The starting design is a 94-residue minibinder that rests its second and third helices, and the loop between them, against a polyketide cyclase from Cohnella. All structures and outcomes here are computed rather than measured, and each change in binding reflects how a predictive model rates that mutant's interface.

The target sequence is: MKFINSTIAEVSTEALWQAWADVPSWPQWDREIVEAKLEGPFAVGVSGGMKSAKGGVWSKFRIVGIDKAKGYSCIVPLPGGRLTFNRSFEKLNTGALRITHELDFTGLLGWLYAFIIGRPTNKIYPEMLQTFVELVQERDRKDGLPS

The starting binder sequence is: GILTPEERAELRALLERARARHARTGGDPPPEPDELTPEDRALIADVFDFLVRFLRARGFPVPEEPVDEESRARRAPFLLPQVARLAEIILAFQ

Computed backbone of the complex, before any changes:
Amino acid sequence: MKFINSTIAEVSTEALWQAWADVPSWPQWDREIVEAKLEGPFAVGVSGGMKSAKGGVWSKFRIVGIDKAKGYSCIVPLPGGRLTFNRSFEKLNTGALRITHELDFTGLLGWLYAFIIGRPTNKIYPEMLQTFVELVQERDRKDGLPS
Amino acid sequence: GILTPEERAELRALLERARARHARTGGDPPPEPDELTPEDRALIADVFDFLVRFLRARGFPVPEEPVDEESRARRAPFLLPQVARLAEIILAFQ
Repeated sequence: MKFINSTIAEVSTEALWQAWADVPSWPQWDREIVEAKLEGPFAVGVSGGMKSAKGGVWSKFRIVGIDKAKGYSCIVPLPGGRLTFNRSFEKLNTGALRITHELDFTGLLGWLYAFIIGRPTNKIYPEMLQTFVELVQERDRKDGLPS
Repeated sequence: GILTPEERAELRALLERARARHARTGGDPPPEPDELTPEDRALIADVFDFLVRFLRARGFPVPEEPVDEESRARRAPFLLPQVARLAEIILAFQ
């Protein structure tokens, strides 16, 4: 079961990647996470952790795909299932980016996780994605300032 | 909030049984399906029964996957090592 959220933003791909790769900053826009860490560089095969705002449960994730022109993918192993989160962008003719965050619950118990995690998270995801865009825009302003 | 007091108590009892299994087995993979103990089979059956009742009570149409004894036995080697974590996740997202 997939939950897909998209927005259009006038941001650079450089600032977008900086915000995505800054894993410890994820709690600033994702209200379902109170702490996040990556156990190495932002690269395929590197593992990390996310501490849930609900009950303080740690979930391990692994980066499984990076395409600098398109986005990245991570997996979260769950008992009897899996969450894949896919984050991507598409450059529009206007110069803006369409930014997409997807949650994908699969496996025998994927429907359970979609119900208890996916649906509640998706309900607030448009607001979280707007906050994410604002943080990316902030990085753009800082990076574009003359020295 | 997601769990009634009765559901929370039942799920904690399942968690305790799963932790006791982990302590007894060291977290090792379960035996082959035909080598499952009666206690292991009972634990998996109770987990499936809880999940079905929990979701139906909330109006979720439970998928038409077989929950009969054969289906549970087939899934038990996958689920038994992870029952404690499953219970912890559900309790956390209440």

The binder's second helix and the following loop cover a hydrophobic stretch of the target that includes Leu109, Trp111, Leu112, Phe115 and Ile116. Its third helix runs from the target's Leu108, past Pro79 and Tyr113, toward Lys54, Val57 and Trp58. Each mutant is made from the running best and compared with it, beginning with this design.

What happens with phenylalanine in place of Pro63, in the binder's connecting loop? The mutant ranks lower. Proline lies against the target's Trp111, whereas the phenylalanine version cannot be placed on the target with confidence. Proline's compact ring and restricted backbone may hold the loop in a shape that suits the tryptophan.

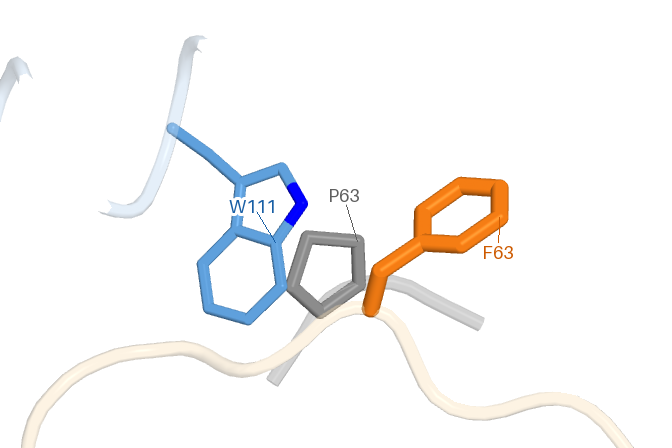
Phenylalanine (orange) in place of Pro63 (gray) is shown beside the target's Trp111 (blue), with the mutant laid onto the earlier pose. These views use one predicted model apiece and draw its polar contacts as dashes; the description keeps to bonds found in a majority of the models.

How does phenylalanine fare in place of Leu3, near the binder's amino terminus? It is predicted to be harmless but brings no gain, so it is not kept. Neither side chain makes a lasting contact with the target. Elsewhere, binder Phe54 loses target Ile116 and binder Leu55 loses target Leu112, apparently at little cost.

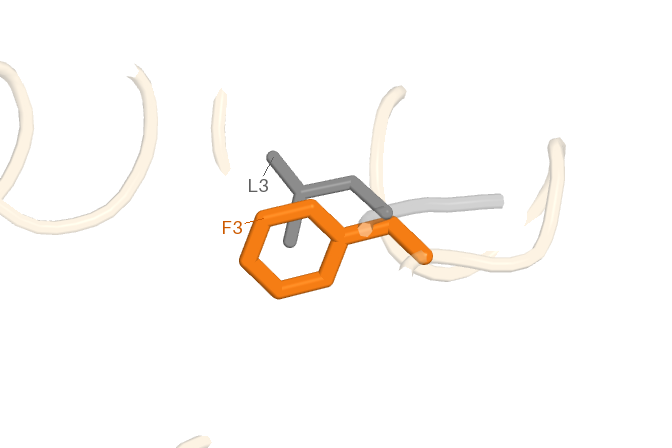
Phenylalanine stands in place of Leu3, with no target residue near enough to draw.

What about aspartate in place of Glu88, on the third helix? The calculation disfavors it. Glutamate only grazes the target's Val57, yet shortening it by one carbon, with the charge unchanged, leaves the binder's position uncertain. So faint a contact does not explain the loss.

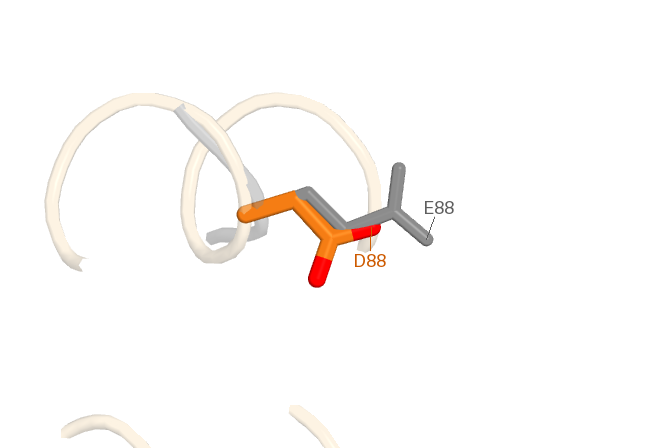
Aspartate stands in place of Glu88, with no target residue within drawing range.

Does isoleucine in place of Leu86, on the same helix, make a difference? The ranking is about the same, and leucine stays. Leucine touches the target's Pro79, Leu109 and Tyr113, and isoleucine keeps the first two. Binder Phe60 also gains target Arg119, while binder Leu55 loses target Leu112. The site seems to accept another aliphatic side chain of the same size.

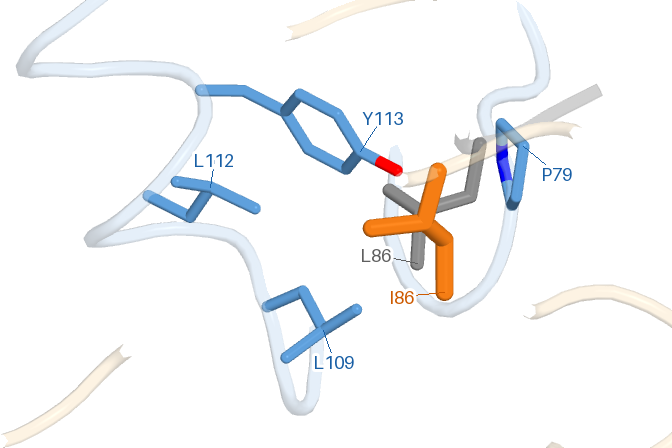
Isoleucine in place of Leu86 is shown among the target's Pro79, Leu109, Leu112 and Tyr113.

What does methionine do in place of Glu88? This mutant underperforms badly in silico. Glutamate's glancing contact with target Val57 gives way to a complex with no reliable arrangement. Since both a shorter acid and an uncharged chain fall behind, glutamate's length and charge may matter together, though the contacts do not show why.

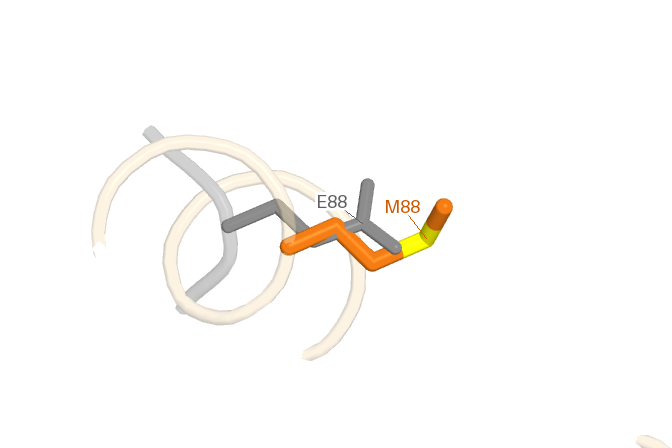
Methionine in place of Glu88 is laid onto the earlier pose, with no target residue close enough to show.

And valine in place of Ala92, near the end of the third helix? It is predicted to be very harmful. Alanine's methyl group sits against the target's Val57, and with valine the model finds no convincing fit. There may be too little room for a larger group, and valine's branching also suits a helix less well.

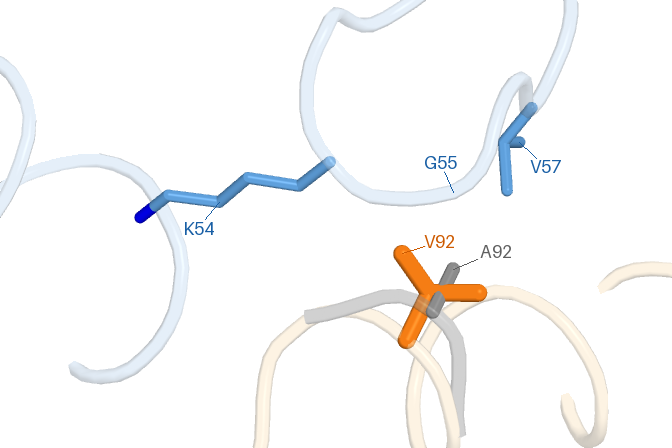
Valine in place of Ala92 is shown with the target's Lys54, Gly55 and Val57.

How does the design respond to glutamine in place of Arg85, also on the third helix? It ranks lower. Arginine forms a hydrogen bond to the backbone of the target's Trp58 and leans on Pro79, while the mutant has no dependable placement. Glutamine can donate hydrogen bonds too, but it is shorter and neutral, and may not reach that backbone.

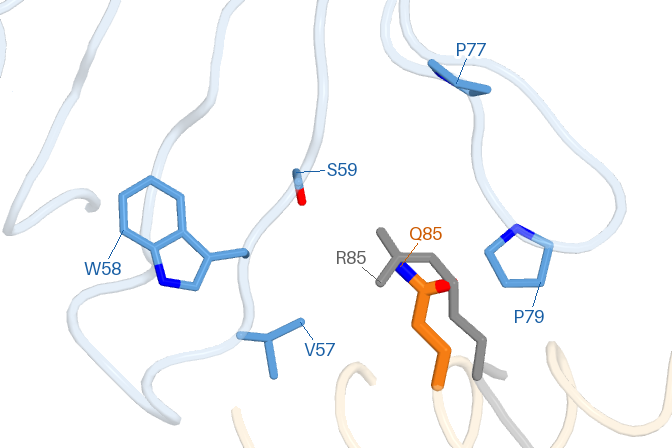
Glutamine in place of Arg85 is shown near the target's Val57, Trp58, Ser59 and Pro79.

What follows from tyrosine in place of Arg85? The calculation strongly disfavors it. No trustworthy pose remains to show a substitute for arginine's contacts with target Trp58 and Pro79. Taken with glutamine, this suggests that the position needs a long, flexible chain ending in a charged hydrogen bond donor, which a rigid ring cannot imitate.

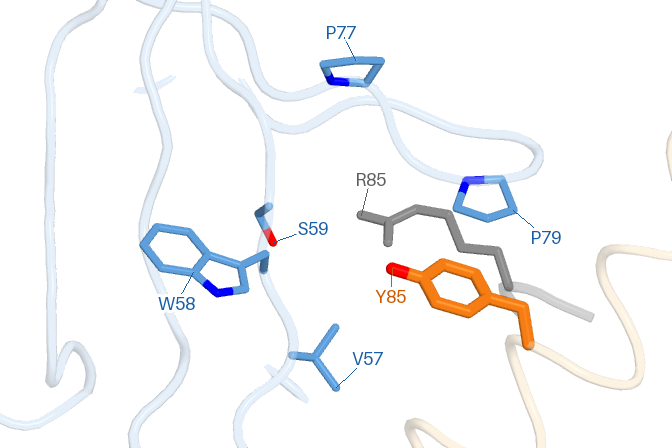
Tyrosine in place of Arg85 is shown near the target's Val57, Trp58, Ser59 and Pro79.

What is the effect of glutamine in place of Arg75, earlier in that helix? The replacement is predicted to be neutral and is not carried forward. Both residues rest on the target's Leu108. That contact probably uses the hydrocarbon part of each side chain, with little need for a positive charge.

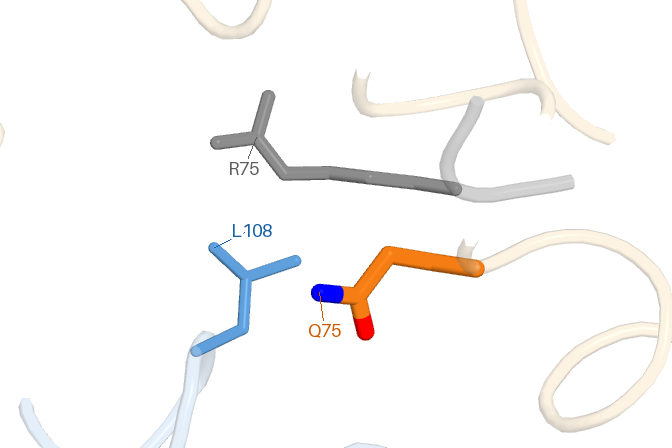
Glutamine in place of Arg75 is shown beside the target's Leu108.

Back in the loop, how does isoleucine do in place of Pro63? It underperforms in silico. Where proline meets the target's Trp111, isoleucine leaves the docking unresolved. An aromatic and an aliphatic replacement have now both fallen short, so hydrophobicity alone seems unable to stand in for proline's shape.

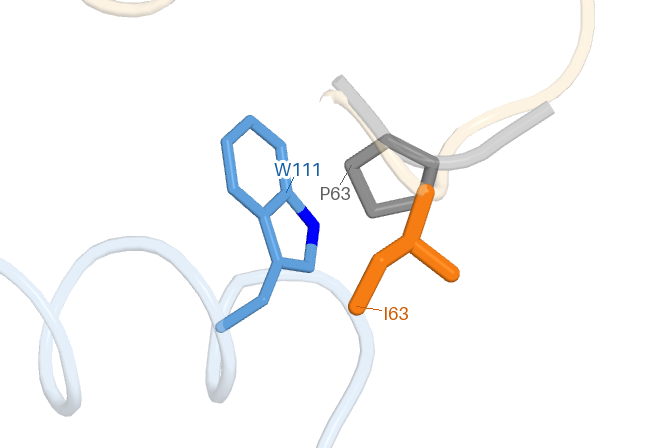
Isoleucine in place of Pro63 is laid onto the earlier pose beside the target's Trp111.

What comes of glutamine in place of Ala92? The mutant is disfavored by the calculation. Alanine's contact with target Val57 gives way to an uncertain pose. Glutamine is comfortable in helices, so added bulk is the simpler explanation for both this result and the one with valine.

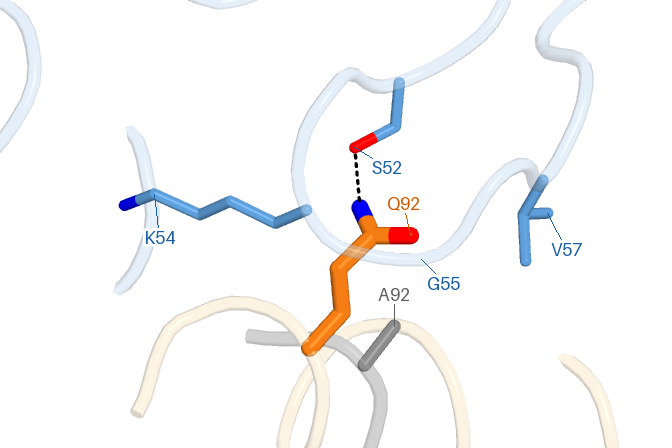
Glutamine in place of Ala92 is shown with the target's Ser52, Lys54, Gly55 and Val57.

Where does tyrosine in place of Leu86 leave the design? It ranks far lower. Leucine nestles among the target's Pro79, Leu109 and Tyr113, but the tyrosine mutant cannot be seated with any certainty. Given that isoleucine is tolerated, the larger ring and its polar hydroxyl probably fit this hydrophobic hollow poorly.

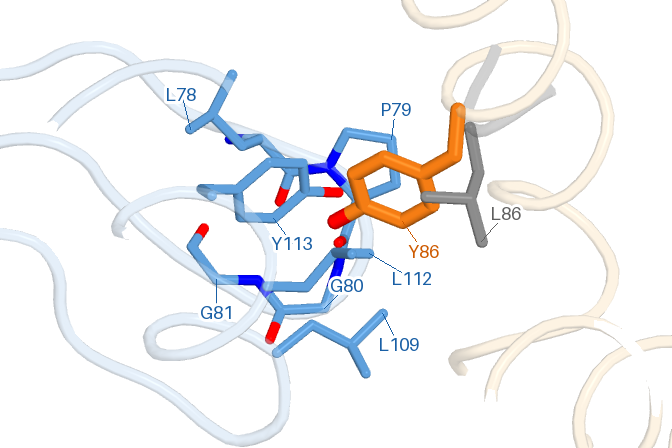
Tyrosine in place of Leu86 is laid onto the earlier pose among target residues including Pro79, Leu109, Leu112 and Tyr113.

What about methionine in place of Arg58, on the second helix? It is predicted to be very harmful. Arginine lies against the target's Phe115, and without it no clear binding arrangement emerges. A positively charged guanidinium group can interact favorably with an aromatic ring, which may be what methionine fails to reproduce.

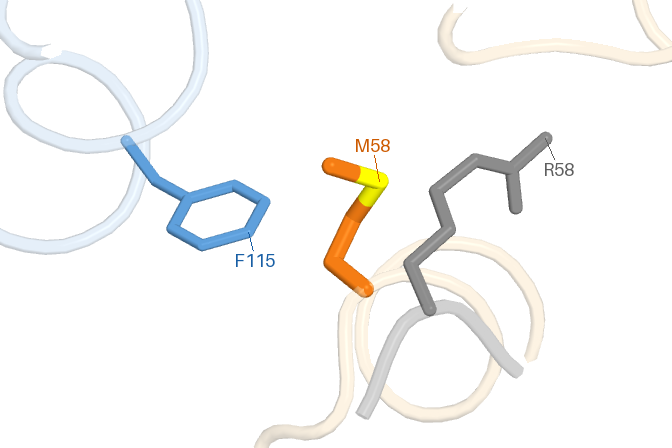
Methionine in place of Arg58 is shown beside the target's Phe115.

How does leucine fare in place of Phe60, in the connecting loop? It ranks far higher and becomes the running best. Phenylalanine touches the target's Trp111 and Phe115, while leucine keeps only Phe115. Elsewhere, binder Ile2 gains target Phe115 and binder Pro63 gains target Leu108, as binder Leu51 loses target Leu112. The smaller side chain may let the binder settle differently around the two aromatic rings, so a residue's own contacts need not tell the whole story.

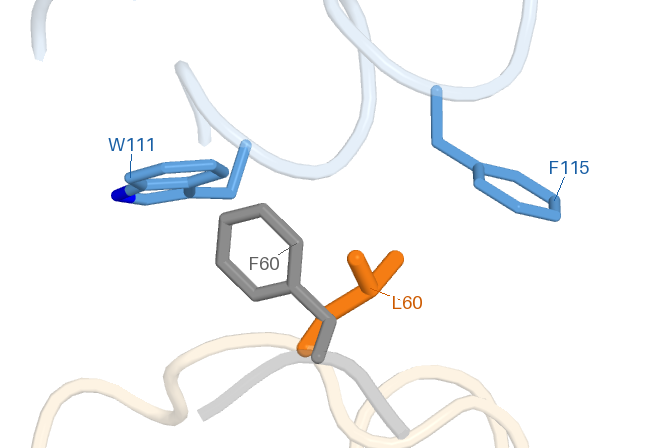
Leucine in place of Phe60 is shown with the target's Trp111 and Phe115, with the old binder laid onto the new pose.

With Leu60 carried forward, what does glycine do in place of Leu55, on the second helix? The mutant outperforms the running best by a wide margin in silico and takes its place. Leucine rests on the target's Leu112, whereas glycine only brushes Trp111. However, the binder's Leu51, Leu60 and Val62 all gain contact with that tryptophan. Removing the side chain plausibly opens room for its large ring, enough to outweigh glycine's usual cost to a helix.

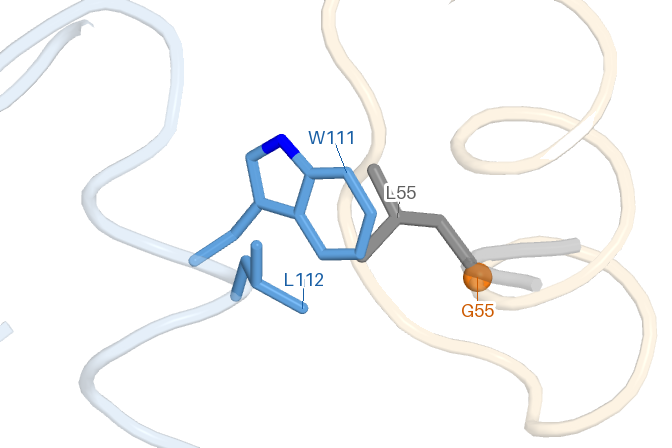
Glycine in place of Leu55 is shown with the target's Trp111 and Leu112.

What happens with alanine in place of Pro66, further along the loop? It is predicted to be helpful and joins Leu60 and Gly55 in the running best. Before the replacement, proline lies against the target's Leu108. Alanine hardly reaches it, and binder Leu51 also loses target Trp111. These thinner contacts do not account for the gain, although a less constrained backbone might.

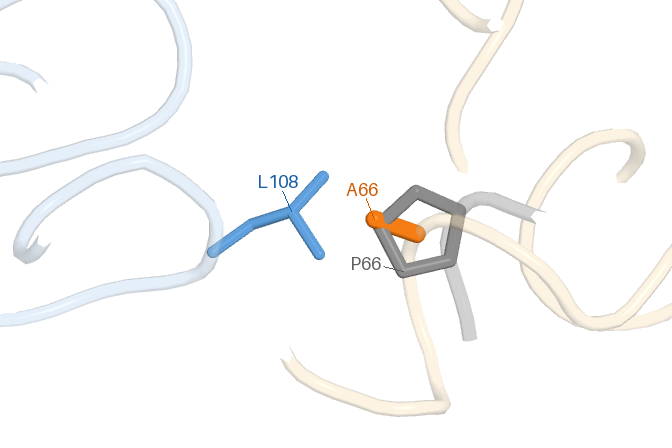
Alanine in place of Pro66 is shown beside the target's Leu108.

Does tyrosine in place of Arg75 shift the ranking? It comes out about level, and the running best keeps arginine. Tyrosine meets the target's Leu108 as arginine does. With glutamine also tolerated earlier, this contact appears to accept quite different side chains.

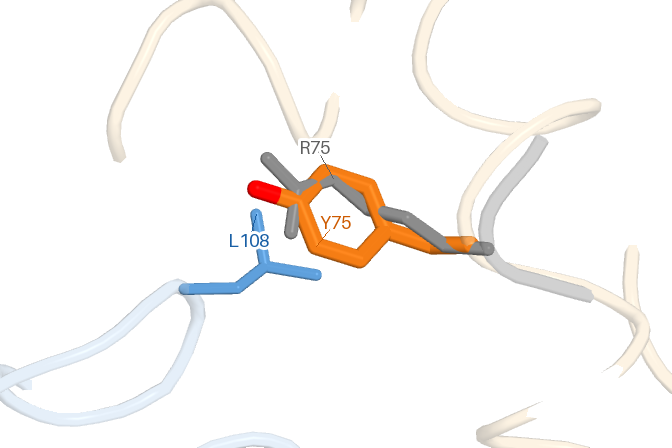
Tyrosine in place of Arg75 is shown beside the target's Leu108.

The best design overall has glycine in place of Leu55, leucine in place of Phe60 and alanine in place of Pro66. It ranks far higher than the start, and its interface is predicted with confidence.

Its sequence is: GILTPEERAELRALLERARARHARTGGDPPPEPDELTPEDRALIADVFDFLVRFGRARGLPVPEEAVDEESRARRAPFLLPQVARLAEIILAFQ

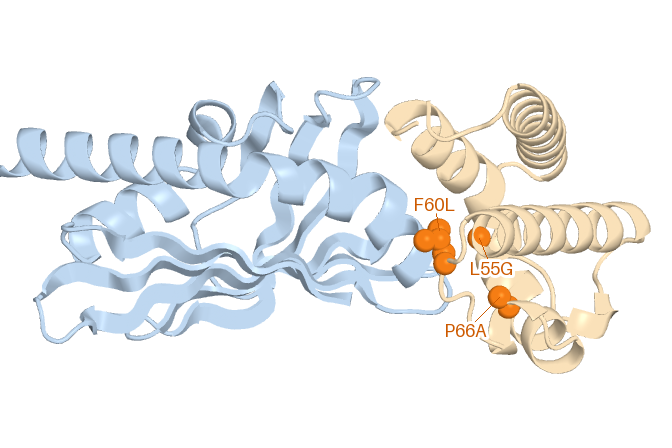
The whole final complex is shown with the target in pale blue, the binder in pale orange and the side chains that differ from the start as orange spheres.

Against this target, the predictions favor a binder that surrounds Trp111 without crowding it. In the best design, the binder's Phe54, Leu60, Pro61, Val62 and Pro63 all meet that ring, while Ile2, Phe54, Arg58 and Leu60 cover the target's Phe115. The preferred binder residues here are glycine at 55, arginine at 58, leucine at 60, proline at 63 and alanine at 66.

On the third helix, the predictions favor a medium-sized aliphatic residue at 86, which shares the target's Pro79 and Tyr113 with binder Ile89. They also favor arginine at 85, which in the final model forms hydrogen bonds to the target's Ser59 and the backbone of Trp58. Binder Ile90 and Phe93 extend the hydrophobic contact, though no mutant tests them. Position 75 is permissive, whereas Glu88 and a small residue at 92 are worth keeping despite their limited contact. The calculations argue against added bulk at 63, 86 or 92, and against giving up Arg58 or Arg85.